# Reading a minibinder's interface with a DUF218 protein

The target is a DUF218 domain-containing protein from Rubritalea, and the sequence used here may cover just one domain of it. The site combines loops rich in aromatic and polar side chains with neighboring helices that offer both nonpolar surface and charged groups.

Target sequence: MSVSLLLLFFYASWQVWDINRIGFSDDGGKADCAIVLGAAAYHTKPSPVFQARIDHAIKLYKEGRVTKVLLTGGYGENAKFSESEVALQYCKKKGVPEKDILTEKESQTTQQNIIEAEKLMLQNGLKSALLVSDPWHLKRALAMTQKHGVEAEPSATQTSMYRSEKNQWGFLLRELYYLHVWRLAGE

The starting minibinder, 64 residues long: MPPDPDPTDADAMAAYWEALTSDPTISEAEAQLRYAEVRARGRTHPDETSELDYEILVERVAAE

Modelled complex:
Amino acid sequence: MSVSLLLLFFYASWQVWDINRIGFSDDGGKADCAIVLGAAAYHTKPSPVFQARIDHAIKLYKEGRVTKVLLTGGYGENAKFSESEVALQYCKKKGVPEKDILTEKESQTTQQNIIEAEKLMLQNGLKSALLVSDPWHLKRALAMTQKHGVEAEPSATQTSMYRSEKNQWGFLLRELYYLHVWRLAGE
Amino acid sequence: MPPDPDPTDADAMAAYWEALTSDPTISEAEAQLRYAEVRARGRTHPDETSELDYEILVERVAAE
């Protein structure tokens, strides 16, 4: 019992440390594109989580760190617009030229976001990416890019909407759950 | 507040959003919360981030 509890404690501590290490690992480098991982949209408006991701990608683009913005995310159930379509209009409103925006609207999961982003990268000769998401989502998402051979470096939002302790713990626990389900099941 | 539409009717949901956002007494956070609640009633499949987005919106509305 005590050895098993010690091992579980060290594993959990390692996982928490690693998720934070990845979330703070943006070194300011450049890439060909920013991949914006899909999140909820409410008709024509991105959710707070999605808006923060899109805003960060716009910042990367305007700073010259990327030359293209790749918007991922398909249709929610009974939605009139895909997540990527909502994000496209938001980027255009913020001054990103449409010629520098690529979209896909087929994906329904984080792994599918990455698969579809890879397709867009290949079709457009893009070789490297900054993977844009909330800090604690990046461990799982980066692992998926590595599995699929997408050359990506993490670039976390600086305006994360998960500010309360309740929302932070909820997000952390869900990310650890989904990461381990994905590792075990292969999604 | 406009009446809740059938969440499986995309045109009704769009009209609902327009009604929520055209009312100057309804904040963006409240409009998003109301829309998300109605859409959740029609959902047949899990959505990876819906619960956390909902909780964030609840906190934003409460802070207003």
């Amino acid at each position: 019992m005590s050895v098993s509890l010690l091992l579980l404690f060290f594993y959990a501590s390692w996982q928490v440390w690693d998720i934070n290490r990845i979330g703070f690992s943006d070194d300011g480098g450049k890439a060909d594109c920013a991949i914006v991982l899909g999140a909820a949209a409410y008709h024509t408006k991105p959710s707070p989580v999605f808006q923060a991701r899109i805003d960060h990608a716009i910042k990367l683009y305007k700073e010259g760190r990327v030359t293209k913005v790749l918007l991922t995310g398909g249709y929610g159930e009974n939605a009139k617009f895909s997540e990527s379509e909502v994000a496209l209009q938001y980027c255009k409103k913020k001054g990103v030229p449409e010629k520098d925006i690529l979209t896909e609207k087929e994906s329904q999961t984080t792994q599918q976001n990455i698969i579809e982003a890879e397709k867009l990268m290949l079709q457009n000769g893009l070789k490297s990416a900054l993977l844009v998401s909330d800090p604690w989502h990046l461990k799982r998402a980066l692992a998926m890019t590595q599995k699929h051979g997408v050359e990506a470096e993490p670039s976390a939002t600086q305006t994360s909407m998960y500010r309360s302790e309740k929302n932070q713990w909820g997000f952390l626990l869900r990310e650890l759950y989904y990461l381990h389900v994905w590792r075990l099941a292969g999604e | 507040m406009p009446p809740d539409p059938d969440p499986t009717d995309a045109d009704a949901m769009a009209a609902y959003w327009e009604a929520l956002t055209s009312d100057p007494t309804i904040s963006e956070a409240e409009a998003q919360l109301r829309y998300a609640e109605v859409r959740a009633r029609g959902r047949t499949h899990p959505d990876e981030t819906s619960e956390l987005d909902y909780e964030i919106l609840v906190e934003r509305v409460a802070a207003e």

The binder's first two helices gather around a target loop carrying Y42, H43 and K45, and helix 1 also reaches target N78 and K80. A connecting loop passes target E77, and helix 3 lies across target P48 and V49.

Each mutant is built from the best design so far, the incumbent, and compared with it. All structures and binding effects are computed rather than measured, so they may be mistaken.

## The helices facing the target's Y42 loop and P48

With Y35->V and I56->N, predicted binding weakens sharply. In helix 2, Y35 rests against target Y42 and H43, while the smaller valine reaches only Y42. In helix 3, I56 meets target P48, M161 and Y162, whereas asparagine touches V49 and hydrogen bonds to the M161 backbone. Polar links to target K45 and E77 also disappear. Lost nonpolar coverage is a plausible cause, though neither substitution can be blamed alone.

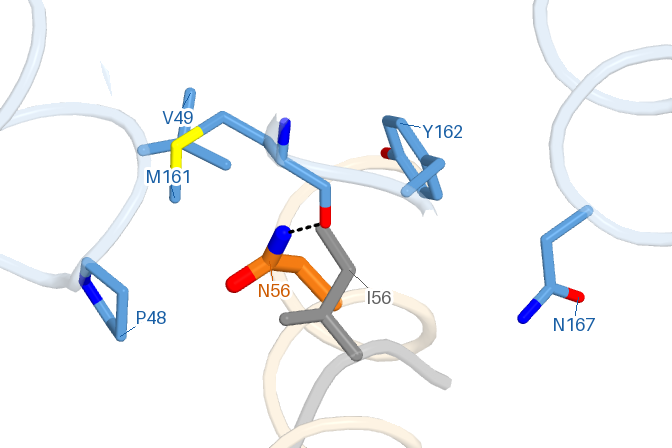
Binder I56->N near target P48, V49, M161, Y162 and N167, with the old side chain gray, the new one orange and target residues blue. Throughout, dashed lines are the polar contacts of just the one model drawn; the text counts only contacts that most of the models share.

In terms of predicted binding, D11->G with R60->P makes the binder far inferior to the incumbent. Glycine gives up helix 1's salt bridge to target K80, and proline gives up a helix 3 contact with target P48. The binder shifts, losing other contacts with target A41, H43 and P48. Both new residues tend to destabilize helices, which may add to the cost.

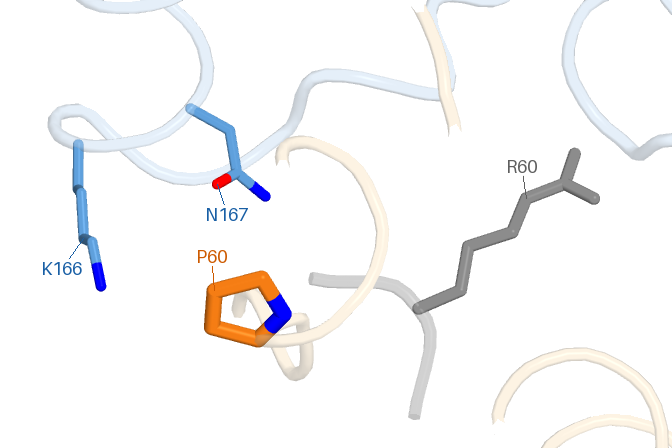
Binder R60->P near target K166 and N167, with the old binder laid onto the new pose.

After E18->D, the binder is expected to show about the same affinity as the incumbent. This helix 1 position only grazes target H43 with either acid, so shortening the side chain probably disturbs little. The substitution is not kept.

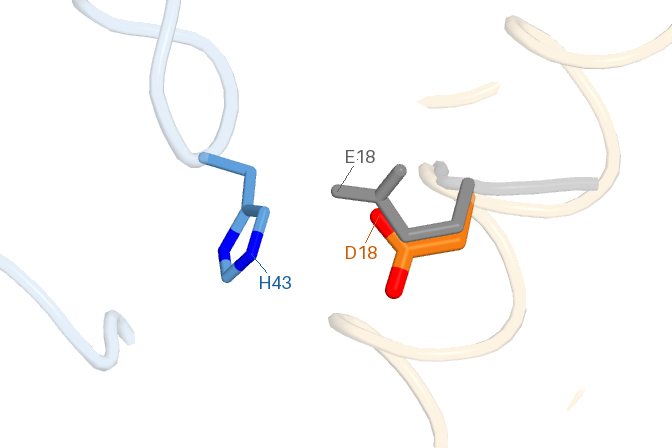
Binder E18->D beside target H43.

The predicted effect of A14->E with W17->Y, both in helix 1, is unfavorable. Glutamate gains a salt bridge to target K80. Tyrosine keeps tryptophan's contacts with target H43 and K45, but loses the contact with Y42 and the hydrogen bond to target T44. Binder E28 also loses its salt bridge to target K45. The smaller ring may span this loop less well, although the glutamate could share the blame.

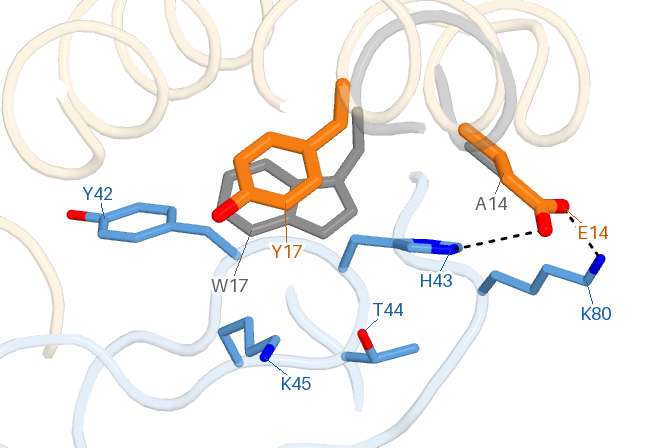
Binder W17->Y and A14->E among target Y42, H43, T44, K45 and K80.

## Helix 3, the binder's loops and their neighbors

Engineered into the incumbent, D53->E tightens predicted binding. In helix 3, aspartate simply leans on target V49. Glutamate, one carbon longer, keeps that contact, reaches target A40, and hydrogen bonds to the A40 backbone and to S47. The extra reach appears to give the carboxylate polar partners it lacks in the starting pose. This mutant becomes the incumbent.

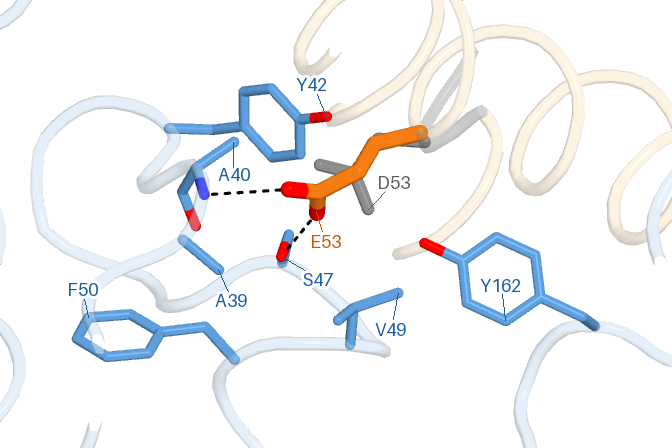
Binder D53->E with target A39, A40, Y42, S47, V49, F50 and Y162.

I26->L is predicted to be a setback. Neither side chain at this binder loop position makes lasting contact with the target, and the only gain elsewhere is a hydrogen bond from the backbone of binder H45 to target E77. The contacts do not explain the decline.

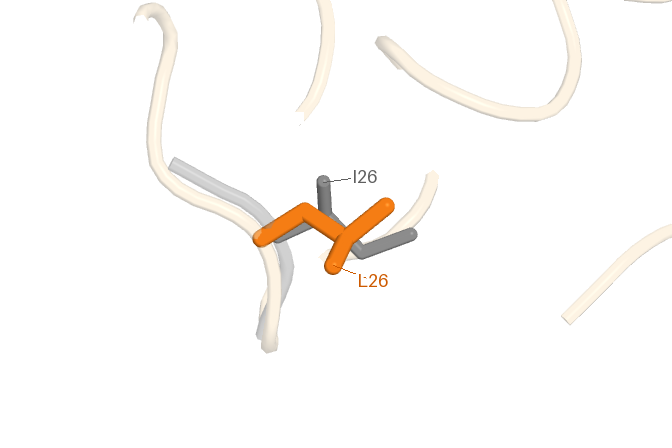
Binder I26->L, with no target residue near enough to be drawn.

With W17->N and E48->W, modelled binding weakens greatly. The mutant cannot be placed reliably on the target, so its contacts are unknown. In the incumbent, W17 covers target Y42, H43 and K45, while the loop residue E48 lies against target Y178 and forms a salt bridge with R174. Removing a broad ring and a complementary charge together may leave both regions poorly anchored.

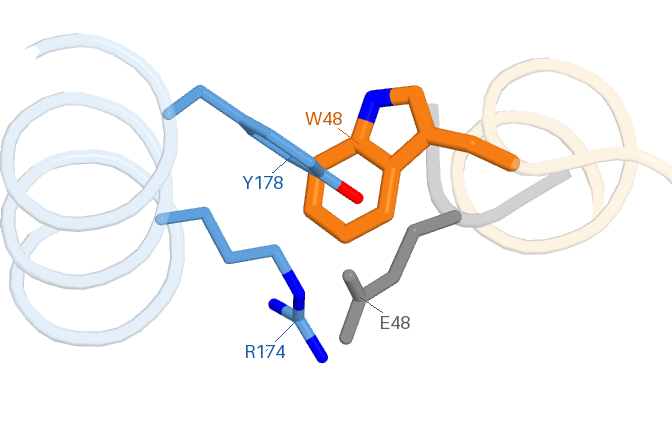
Binder E48->W near target R174 and Y178, with the mutant laid onto the earlier design's pose.

As far as binding goes, R39->Q with E55->W is predicted to make the binder superior to the incumbent. In helix 2, R39 hydrogen bonds to the target A41 backbone and rests on Y42, while glutamine only brushes them. Position 55 in helix 3 skims target K166 and N167 before and after. The gains lie elsewhere: the backbone of binder G42 bonds to target N78, and binder E51 forms a salt bridge with target R174. The benefit may therefore be indirect, and it cannot be assigned to either substitution. Both are carried forward.

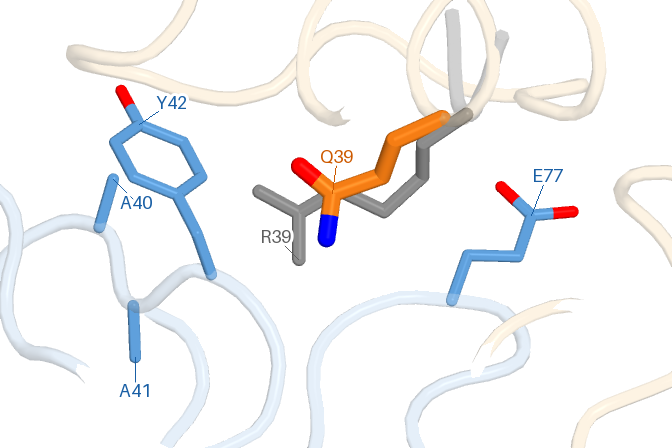
Binder R39->Q near target A40, A41, Y42 and E77.

## Around the target's H43, E77 and P48

After A14->Y, the binder is expected to show a large loss in affinity. Alanine and tyrosine both touch target H43 from helix 1, so the ring finds no new partner. Binder T8 picks up target N78, but binder E48 loses the links it makes to target T110 and R140 in this incumbent. Extra bulk at a close contact may change how the rest of the binder sits.

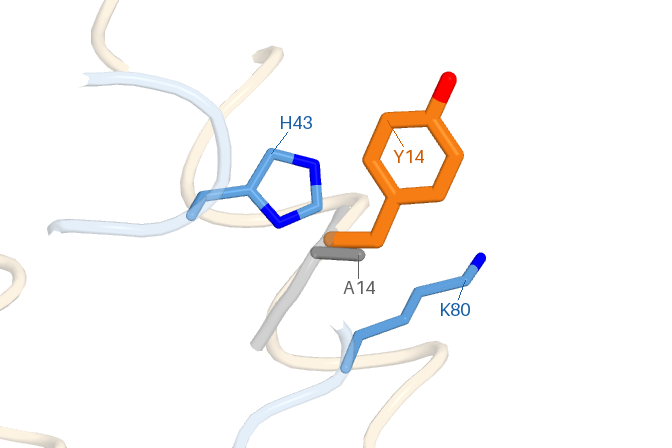
Binder A14->Y beside target H43 and K80.

The computed effect of D11->S with L57->Y is strongly unfavorable. Serine cannot replace aspartate's salt bridge to target K80, and tyrosine in helix 3 meets the same target residues as leucine, Y42 and P48. Despite some new contacts elsewhere, hydrogen bonds from binder W17, Q32 and G42 are lost. The result echoes the earlier mutant lacking D11, but neither isolates the value of that charge.

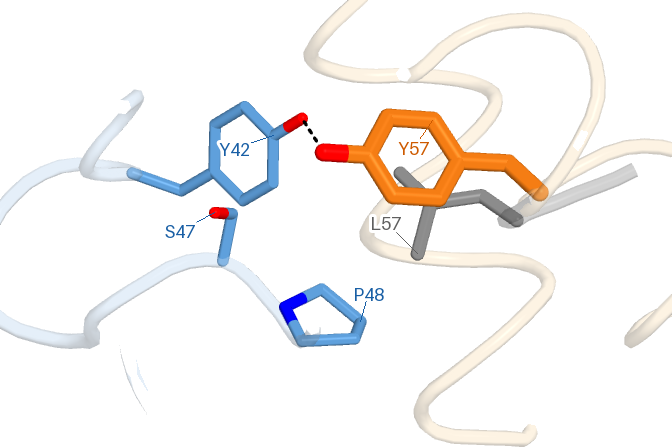
Binder L57->Y against target Y42, S47 and P48.

Introduced into the incumbent's connecting loop, T44->I loosens predicted binding. Threonine nestles against target E77 and hydrogen bonds to it through both backbone and side chain. Isoleucine keeps only the backbone bond, and binder G42 loses its bond to target N78. A hydroxyl likely suits the neighboring carboxylate better than a hydrocarbon does.

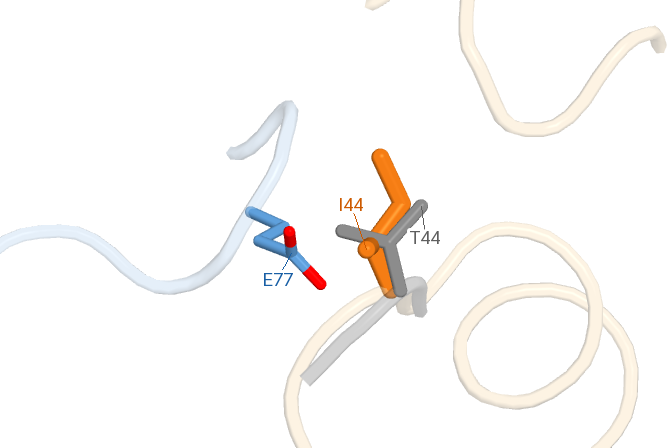
Binder T44->I next to target E77.

E53->D, which restores the starting residue, is predicted to be an improvement. Aspartate gives up target A40 but keeps the hydrogen bond to S47, settles against P48 and V49, and bonds to the V49 backbone. It makes neither hydrogen bond in the starting design. Since the binder now carries Q39 and W55, the preferred length of this acid seems to depend on the surrounding sequence. The reversal is kept in the new incumbent.

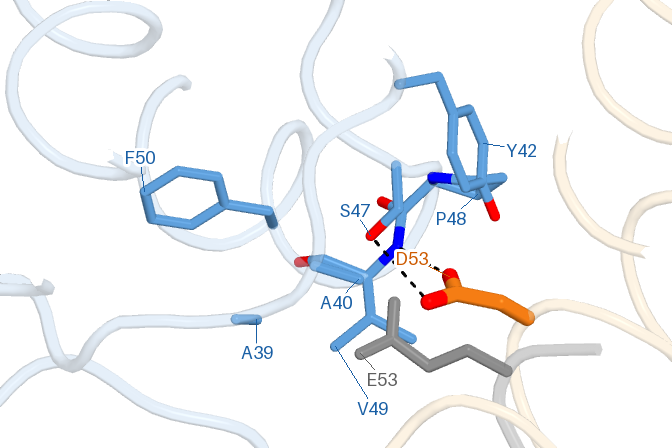
Binder E53->D with target A39, A40, Y42, S47, P48, V49 and F50.

## Helices 1 and 2 beside the target's Y42 and K80

With Q32->L, computed binding falls steeply. Both side chains lie against target Y42 and K45 from helix 2, but contacts rearrange around them. Binder W17 loses target Y42, binder A14 loses target H43, and binder P7 loses its backbone bond to target N78. Branched, nonpolar leucine may fit here in a way that unseats helix 1.

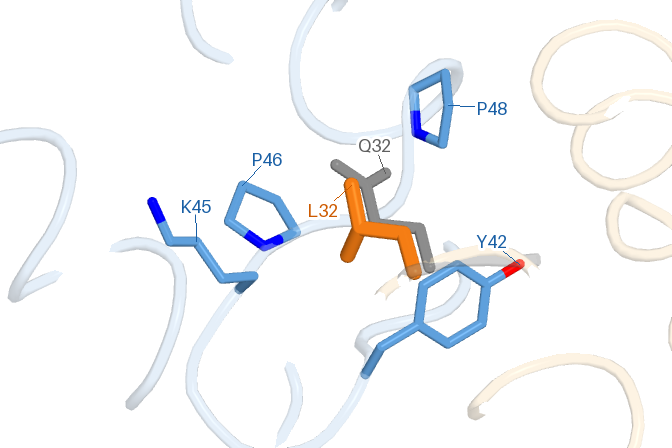
Binder Q32->L among target Y42, K45, P46 and P48.

In terms of expected binding, A14->E alone leaves the binder far inferior to the incumbent. Glutamate keeps alanine's contacts with target H43 and K80 and adds a salt bridge to K80. However, binder D11 loses its own bridge to that lysine, and binder P7 and Y35 lose hydrogen bonds. The new acid may compete for a partner already taken. Since tyrosine also fares badly here, size is a plausible shared problem.

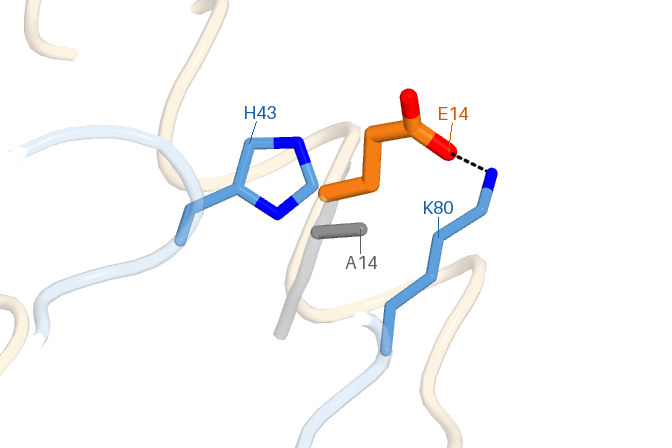
Binder A14->E beside target H43 and K80.

After A14->E and H45->E together, the binder is predicted to lose affinity relative to the incumbent. E14 again pairs with target K80, while loop position 45 makes only glancing contact with target E77 as either residue. Binder P7 loses its bond to target N78, and binder E51 its bridge to target R174. The decline is milder than with A14->E alone, for reasons the contacts leave unclear.

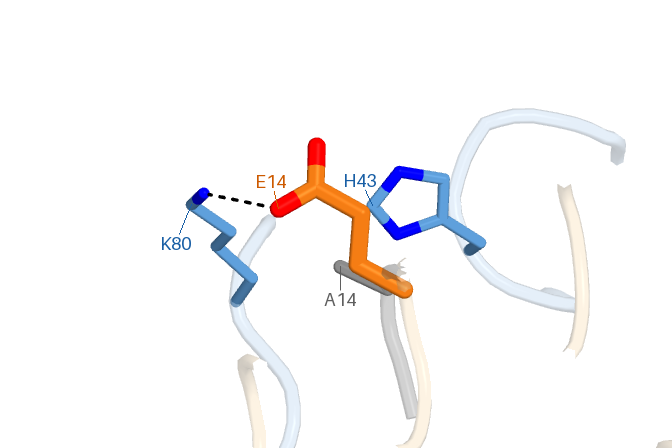
Binder A14->E in the double mutant, with target H43 and K80.

The modelled effect of A36->S on binding is essentially null. Both small side chains sit against target Y42 from helix 2, and the added hydroxyl finds no hydrogen bond on the target. The incumbent keeps its alanine.

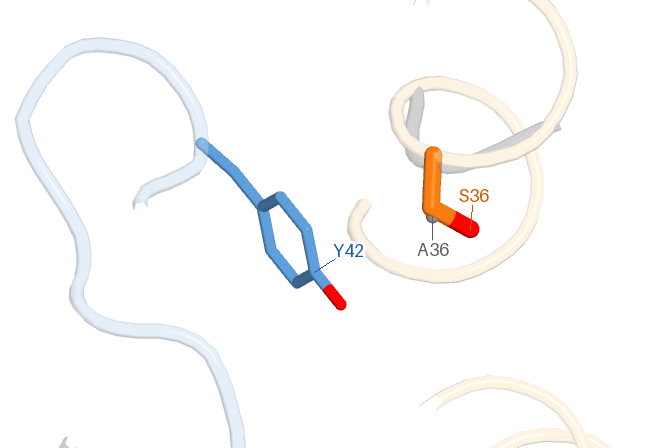
Binder A36->S against target Y42.

## The interface as a whole

The best design overall is the incumbent produced by E53->D. It differs from the start only by R39->Q and E55->W, yet it is predicted to bind far better, with a confidently modelled interface. In this complex, Q39 hydrogen bonds to the target A41 backbone and W55 rests on target N167.

Final sequence: MPPDPDPTDADAMAAYWEALTSDPTISEAEAQLRYAEVQARGRTHPDETSELDYWILVERVAAE

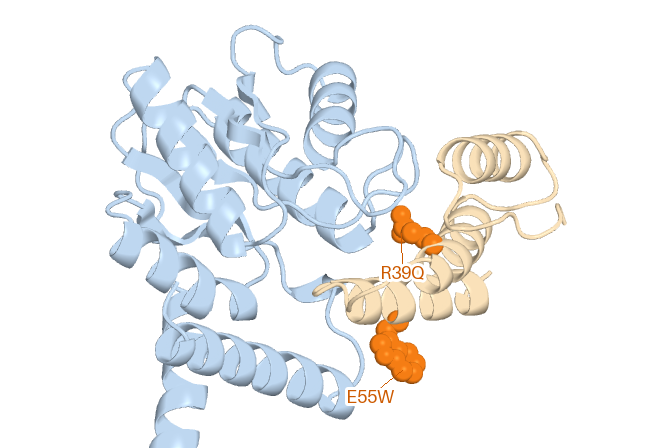
The final complex, with the target pale blue, the binder pale orange and side chains that differ from the start as orange spheres.

The predictions favor a binder that covers the target loop from Y42 to K45 with broad aromatics, W17 and Y35, and meets target P48 with aliphatic I56 and L57. They also favor acids at binder positions 11 and 48, facing target K80 and R140. The evidence for each of these comes from contacts and paired substitutions, so their individual importance is uncertain.

Single substitutions give firmer guidance. On the binder, the predictions favor alanine at 14, glutamine at 32, isoleucine at 26 and a threonine at 44 that offers its hydroxyl to target E77. Position 36 accepts alanine or serine. Position 53 does best with whichever acid can hydrogen bond near target S47, which is aspartate once the favored Q39 and W55 pair is present. The changes to avoid are added bulk at 14, hydrocarbon replacements at 32 or 44, and a new salt bridge that comes at the expense of existing contacts.